Editing a minibinder against the chaperone NapD

The target is the chaperone NapD from Enterobacterales, or possibly one domain of it: MNNEWHVSGLMVQARPEKFPSLIPALLAIPETEIPTQDQQQGKLVVVMQAACSQRLLENIESVRNLDGVLAVSLVYHQQDEQGEVIA

The starting design is a 67-residue minibinder: SPSLSRTQRAQVLIYALAQFLKETGDEERAVELAKRYFGDPEQREEFLSLLSGYDPEIVERVYERLQ

Predicted structure:
Amino acid sequence: MNNEWHVSGLMVQARPEKFPSLIPALLAIPETEIPTQDQQQGKLVVVMQAACSQRLLENIESVRNLDGVLAVSLVYHQQDEQGEVIA
Amino acid sequence: SPSLSRTQRAQVLIYALAQFLKETGDEERAVELAKRYFGDPEQREEFLSLLSGYDPEIVERVYERLQ
Repeated sequence: MNNEWHVSGLMVQARPEKFPSLIPALLAIPETEIPTQDQQQGKLVVVMQAACSQRLLENIESVRNLDGVLAVSLVYHQQDEQGEVIA
Repeated sequence: SPSLSRTQRAQVLIYALAQFLKETGDEERAVELAKRYFGDPEQREEFLSLLSGYDPEIVERVYERLQ
């Protein structure tokens, strides 16, 4: 029985003019929040959670496909109580 | 389950927010985020330690503002 919970922190680079439509689209993704952003520099921090790594990776990929997103970097990933740093 | 044990979310925030501040250089935001998310002294110290690898002078100013 796989009893996992995954949390990832993402750095998102996006076109500044797309932020008004991008923010709502990001928040529509389940278990997703935006702790901080800098529209002028086109950067956002996104925190995502999911019950399994496959669901999390699918959600991350959907971020890469959103209009205006130029890059998505996985900064940190933690599973249950074992955190893993991904540079 | 969870909604995110507070510890797991805090750990992710430490690394992701530190990286954000390294890339943007926004000192005022660093103080604000430290106050909002890192009330635990150990988490706050880890956050500041990550920032110091980028700009030690910013860390000194952020630390002073957190007093």

All structures and binding changes here are predicted by computer, not measured.

The first candidate is Y15K+E23Q+T24N+R29Y. On the binder's first helix, Y15 rests against target Y76 and V85, E23 touches target M11 and forms a salt bridge with K43, and the backbone of T24 hydrogen-bonds to target Q41. On the second helix, R29 hydrogen-bonds to target T36 and the Q37 backbone. In silico, the candidate badly underperforms the start, which remains the running best. It cannot be placed reliably on NapD. Losing the polar links of E23 and R29 may contribute, but no single edit can be blamed.

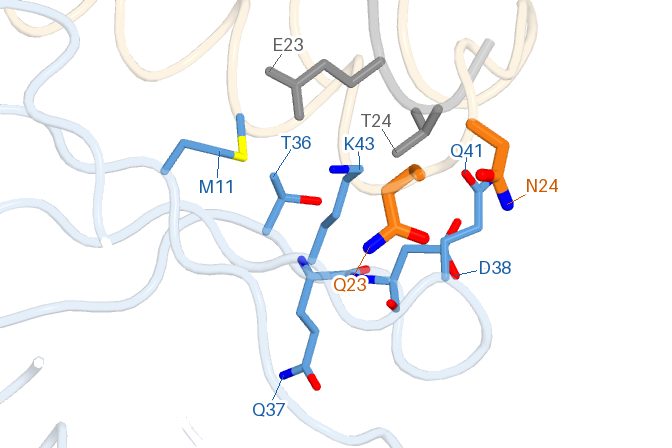
E23Q and T24N are overlaid on the earlier pose near target M11, Q41 and K43, with old side chains gray, new ones orange and target residues blue. Here and below, any dashes link polar atoms that lie close in one sampled model; some don't hold up in repeat predictions, and the text doesn't count them.

Next comes Q19F, at a first-helix glutamine that lies against target M11 and V75. This candidate outperforms the start in silico and becomes the running best. The phenylalanine has the same neighbors, while binder S5 gains hydrogen bonds to target W5 and Q49. Methionine and valine offer a greasy surface, which probably suits a nonpolar ring better than a polar amide.

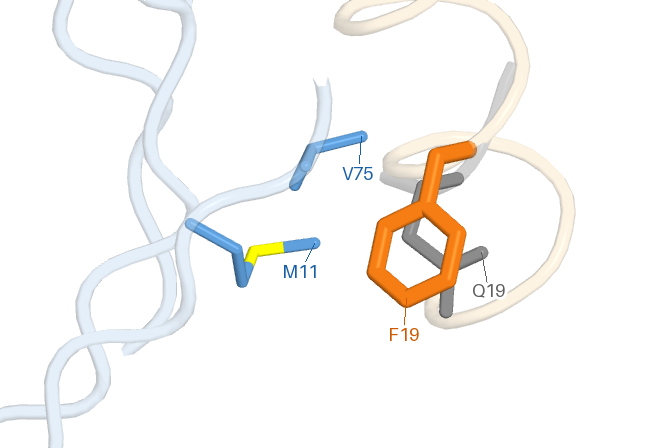
Q19F is shown beside target M11 and V75.

L17M replaces a first-helix leucine that sits on target T36 and V45. It underperforms the running best by a wide margin in silico and is dropped. The methionine leaves those partners and meets target P35 instead. Both side chains are hydrophobic, so the likely problem is shape: the flexible, unbranched chain no longer covers the same patch.

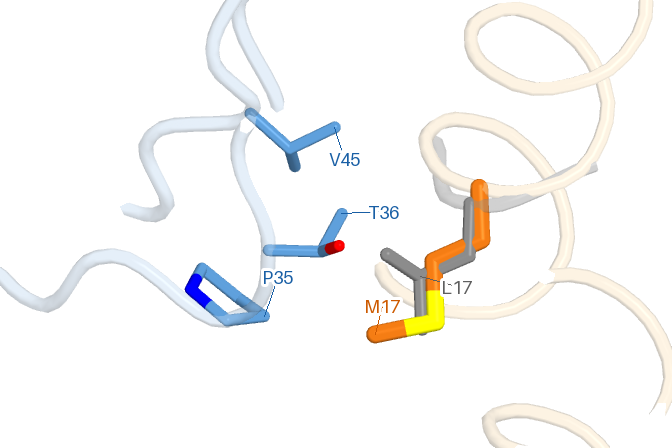
L17M appears with target P35, T36 and V45.

In L4I+Q11R+S52A, binder L4 in the opening loop starts out touching target D80, Q11 on the first helix touches target Y76, and S52 on the third helix has no lasting contact. The computed result is roughly a tie, so the running best stays. I4 reaches target D80 and Q82, R11 only grazes target Y76 and Q78, and A52 makes no stable contact. These small shifts may cancel or simply matter little.

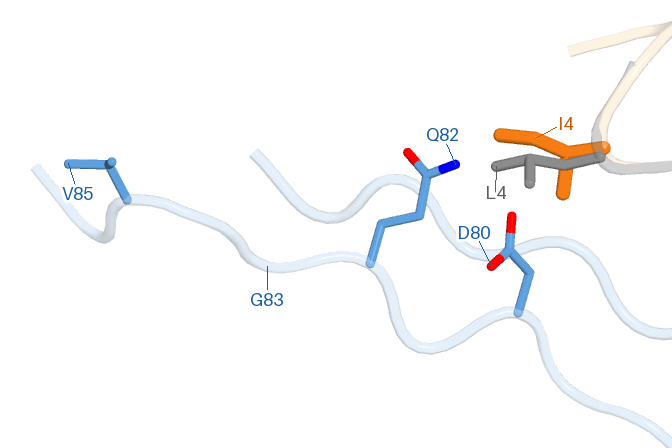
L4I is drawn near target D80, Q82, G83 and V85.

Y37L changes a second-helix tyrosine that, in the running best, leans on target P35 and hydrogen-bonds to its backbone. The edit underperforms heavily in silico and is discarded. Leucine hardly reaches the proline, and binder Q11 loses its contact with target Y76. Tyrosine probably serves here through both its ring, a good partner for proline, and its hydroxyl. Leucine offers neither.

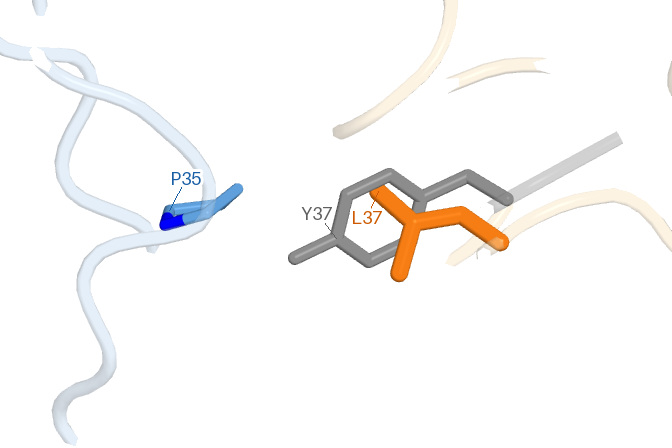
Y37L is shown next to target P35.

S1V+Y15L+F19I alters the binder's first residue, which has no regular partner, along with Y15 against target Y76 and F19 against target M11 and V75. The combination sharply underperforms the running best in silico and is set aside. No dependable bound arrangement emerges. Trading two rings for smaller aliphatic groups may leave the helix face poorly fitted, though the edits are not separated.

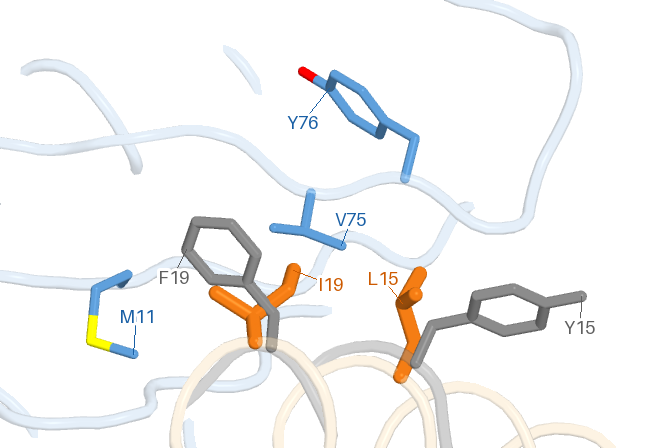
F19I and Y15L appear with target M11, V75 and Y76.

Y15V, on its own, shrinks the tyrosine that contacts target Y76. In silico it performs about level with the running best and is not kept. Valine still meets target Y76, although binder S5 loses its hydrogen bonds to target W5 and Q49. Position 15 apparently does not need an aromatic ring.

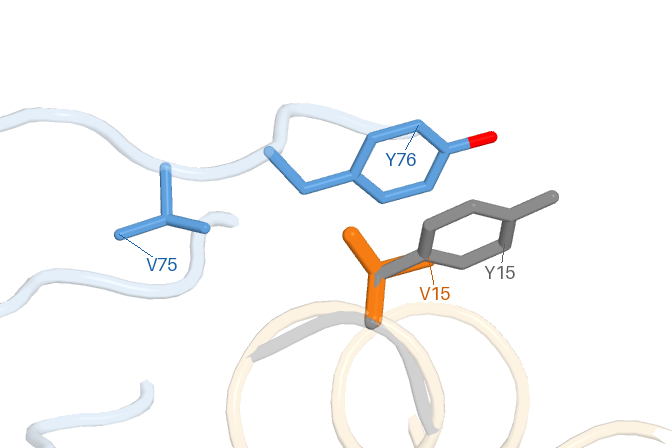
Y15V is drawn beside target V75 and Y76.

L4F+Q8Y+R29Y+L33I spans the opening loop and two helices. Binder L4 touches target D80, while Q8 lies among target W5, V7, Q78 and D80 and hydrogen-bonds to the W5 backbone. Binder R29 bonds to target T36 and Q37, and L33 rests on that same threonine. The candidate underperforms severely in silico, leaving the running best unchanged. Its position on NapD is uncertain. Crowding at position 8 and the loss of arginine's hydrogen bonds are both plausible causes.

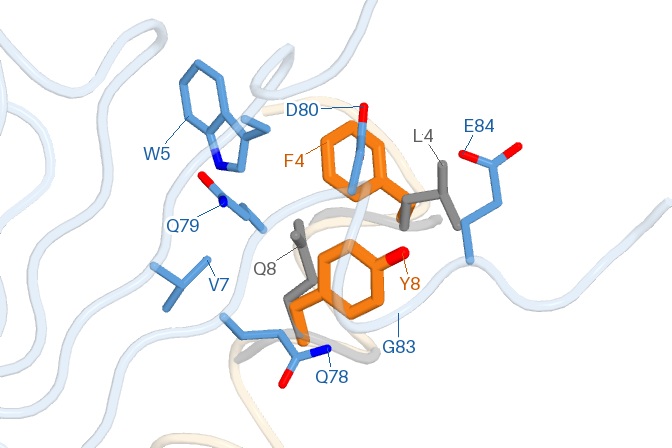
Q8Y and L4F are shown among target W5, V7, Q78 and D80.

F20W enlarges a first-helix phenylalanine nestled among target M11, T36, Q37, D38, K43 and V45. In silico, it greatly underperforms the running best and is rejected. Tryptophan keeps those neighbors and adds target L44. Binder L4 and R29 also gain contacts, but S5 and Q8 lose hydrogen bonds to target W5, and S5 another to target Q49. The larger ring may nudge the helix out of place, although the contacts alone do not explain so large a drop.

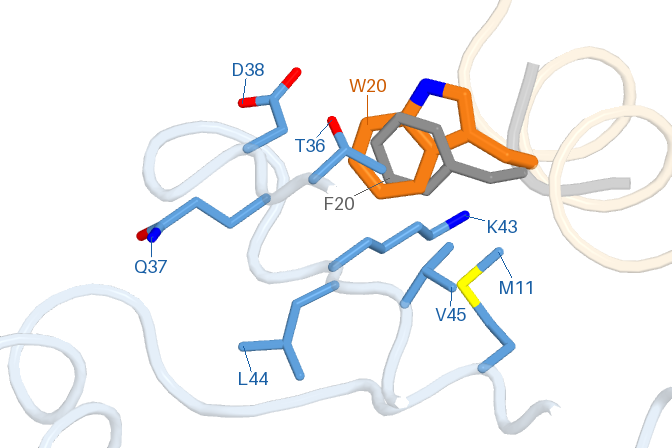
F20W is surrounded by target M11, T36, Q37, D38, K43, L44 and V45.

R9L+V12M+F20Y+E23I runs along the first helix. Binder R9 and E23 form salt bridges with target E33 and K43 respectively, V12 fits against target V7, S8, V47 and Y76, and F20 fills the site just described. This set underperforms by a long way in silico and goes no further. The prediction finds no convincing complex. Removing both salt bridges while enlarging two closely surrounded side chains could hurt in several ways.

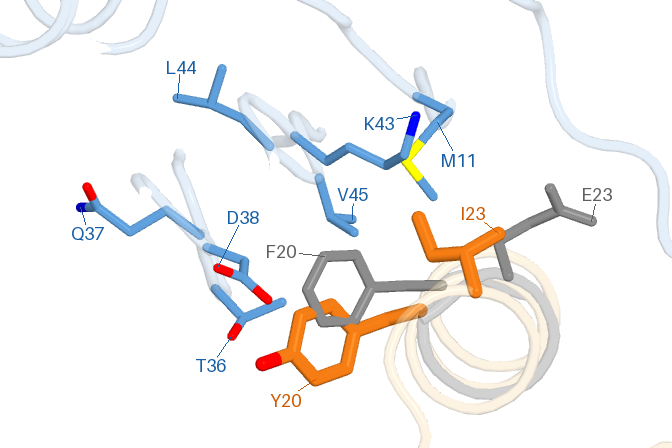
F20Y and E23I appear near target M11, D38, K43 and V45.

F20L puts a smaller hydrophobic side chain in place of the ring lying between target T36, K43 and their neighbors. The edit strongly underperforms in silico, so F20 stays. With this change alone, the binder no longer has a reliable placement. Being nonpolar seems insufficient here, and the site probably prefers phenylalanine's size and flat shape.

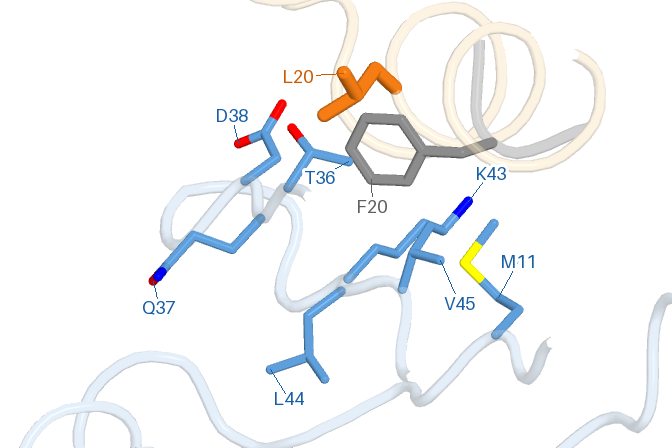
F20L is overlaid on the earlier pose among target M11, T36, D38, K43 and V45.

L4I+Y15N+G53S edits the loop leucine beside target D80, the tyrosine beside target Y76, and a third-helix glycine with no persistent contact. It outperforms the running best in silico, and all three edits carry forward. N15 still touches target Y76, while neither I4 nor S53 holds a target contact. The contacts do not explain the gain. Replacing glycine might steady the third helix, but that edit is not tested alone.

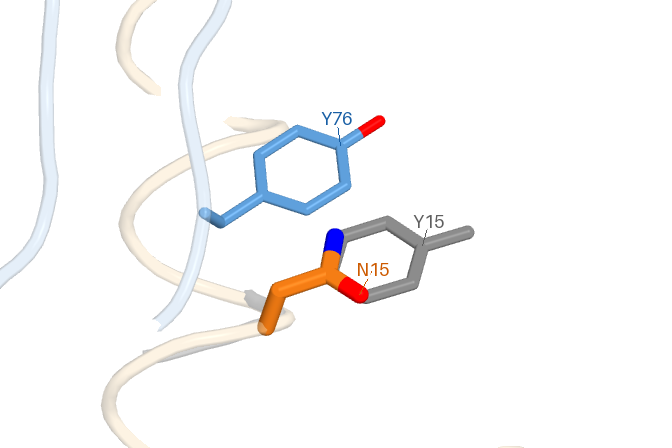
Y15N is shown against target Y76.

In S1P+Q8T+N15H+R29K, the original S1 brushes target W5, Q8 touches target Q78 and D80, N15 meets target Y76, and R29 hydrogen-bonds to target T36 and Q37. Computed performance is essentially unchanged, and the running best stands. T8 touches target V7 and Q78 and hydrogen-bonds to D80, which binder I4 now reaches too. H15 keeps target Y76, P1 has no stable partner, and K29 only skims the arginine's former partners. Gains near position 8 may offset losses at 29.

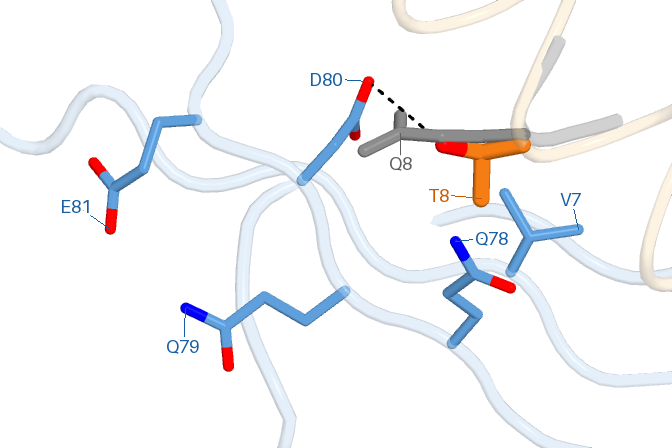
Q8T is drawn with target V7, Q78 and D80.

Q8V+A16I+E23R+Y37Q again changes Q8, next to target Q78 and D80. Binder A16 on the first helix lightly meets target G9, V45 and V75, E23 lies against target M11 and K43, and Y37 holds target P35. In silico the candidate underperforms drastically and is dropped. There is no trustworthy complex to inspect. Isoleucine may be too bulky at 16, arginine may repel target K43, and losing Y37 has already proved costly with leucine.

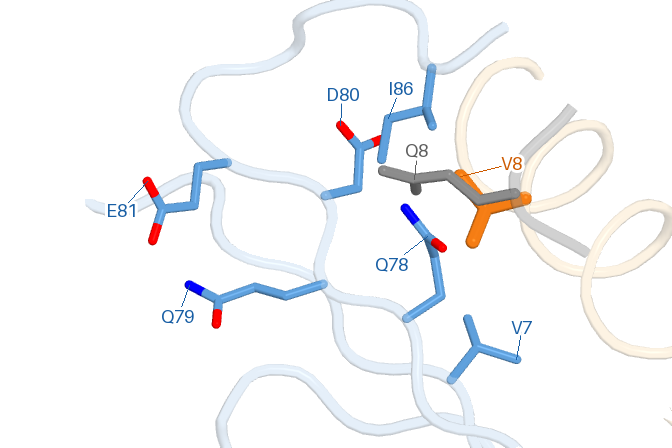
Q8V appears near target V7, Q78 and D80.

I4F+Q11N+N15H+L17F starts from an I4 with no firm contact, a Q11 grazing target Y76 and Q78, an N15 on target Y76, and an L17 on target T36 and V45. It roughly matches the running best in silico and is not adopted. F4 meets target D80, N11 hydrogen-bonds to target Q78, and H15 stays by target Y76. Unlike the earlier methionine, F17 keeps target T36 and V45 while adding P35, which may be why it is tolerated in this company.

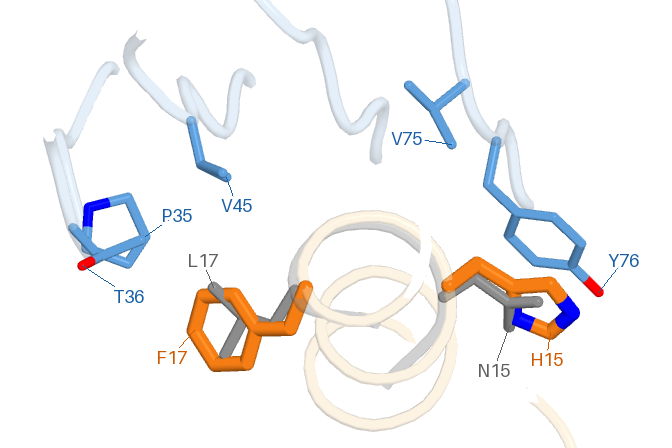
L17F and N15H are shown with target P35, T36, V45, V75 and Y76.

S3R+Q11R+E28D+E46R changes Q11, in faint contact with target Y76 and Q78, and three residues without regular partners: S3 in the loop, E28 on the second helix and E46 on the third. This candidate outperforms in silico and takes over as the running best. R3 lies against target W5, and R11 rests on target Y76 while hydrogen-bonding to the E81 backbone. D28 and R46 stay unengaged, but binder I4 gains target V7 and F20 gains target L44. Arginine pairs well with aromatic rings, and added positive charge may suit this acidic target. Still, Q11R also belonged to an earlier tie, so the credit goes to the group.

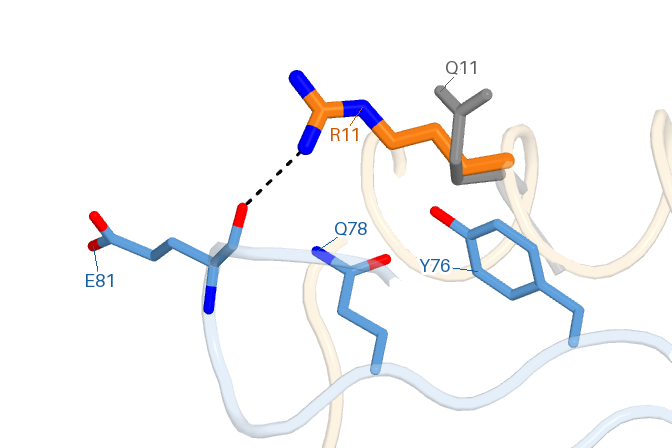
Q11R is drawn beside target Y76, Q78 and E81.

F20S swaps in a small polar residue for the ring now enclosed by target T36, Q37, D38, K43, L44 and V45. It underperforms the running best steeply in silico and is discarded. The binder has no credible docked position, probably because serine leaves the site largely empty.

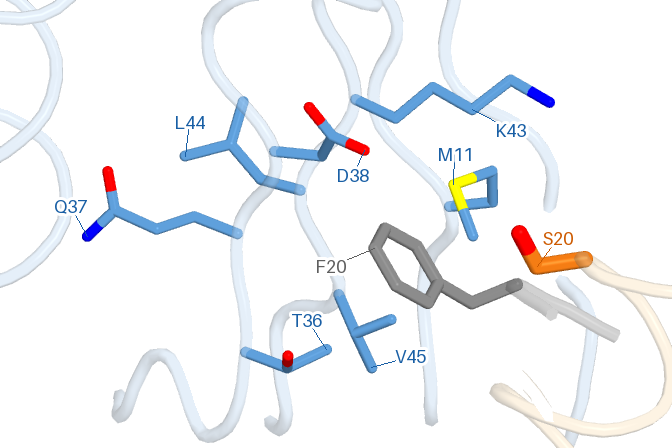
F20S appears among target T36, Q37, D38, K43, L44 and V45.

In I4L+V12I+N15E+T24D, binder I4 begins against target V7 and Q49, V12 against target V7, V47 and Y76, and N15 against that same tyrosine. T24 touches target Q41 and K43, with a backbone hydrogen bond to the former. In silico, the candidate underperforms by a large margin and is not kept. Its placement is unresolved. Isoleucine may crowd position 12, or the new negative charges may be unwelcome, but these effects cannot be told apart.

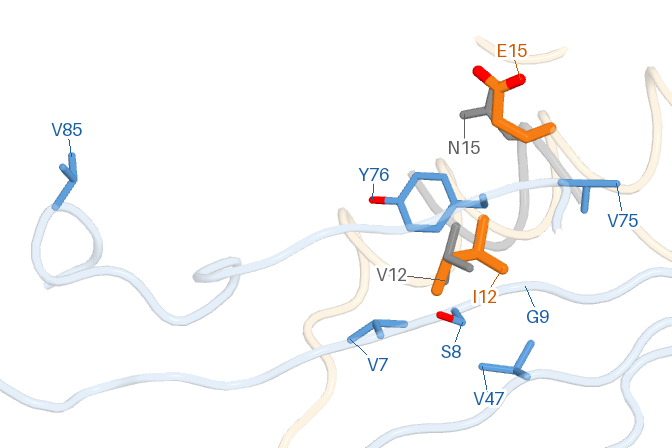
V12I and N15E are shown near target V7, S8, V47 and Y76.

The overall best carries S3R+L4I+Q11R+Y15N+Q19F+E28D+E46R+G53S. It far outperforms the start in silico, with a confidently predicted interface.

Its sequence is: SPRISRTQRARVLINALAFFLKETGDEDRAVELAKRYFGDPEQRERFLSLLSSYDPEIVERVYERLQ

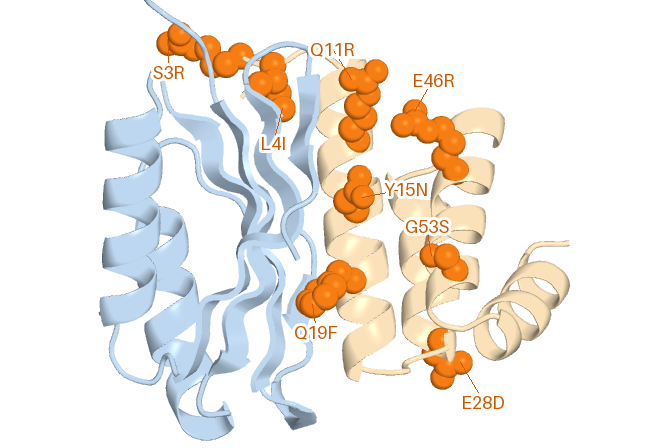
The whole final complex shows NapD in pale blue and the binder in pale orange, with side chains that differ from the start as orange spheres.

Against NapD, the predictions favor a first helix that lays a well-fitted hydrophobic face across the target's strands. Phenylalanine at binder position 20 is the clearest preference, since tryptophan, leucine and serine each do far worse. Phenylalanine at 19, over target M11 and V75, is the only gain traced to a single edit. Position 17 appears to need a hydrophobic side chain that stays on target T36 and V45, and position 37 favors tyrosine against target P35. Small residues at 12 and 16 look prudent, though that evidence comes only from combined edits.

Around this core, the best modelled design uses polar side chains: R9 by target E33, E23 by target K43, R29 by target T36 and Q37, and R3 and R11 by target W5 and Y76 respectively. Binder positions 4, 11 and 15 accept several kinds of residue and leave room to explore. The predictions argue against resizing F20, methionine at 17, leucine at 37 and, less certainly, removing several salt bridges or hydrogen bonds at once.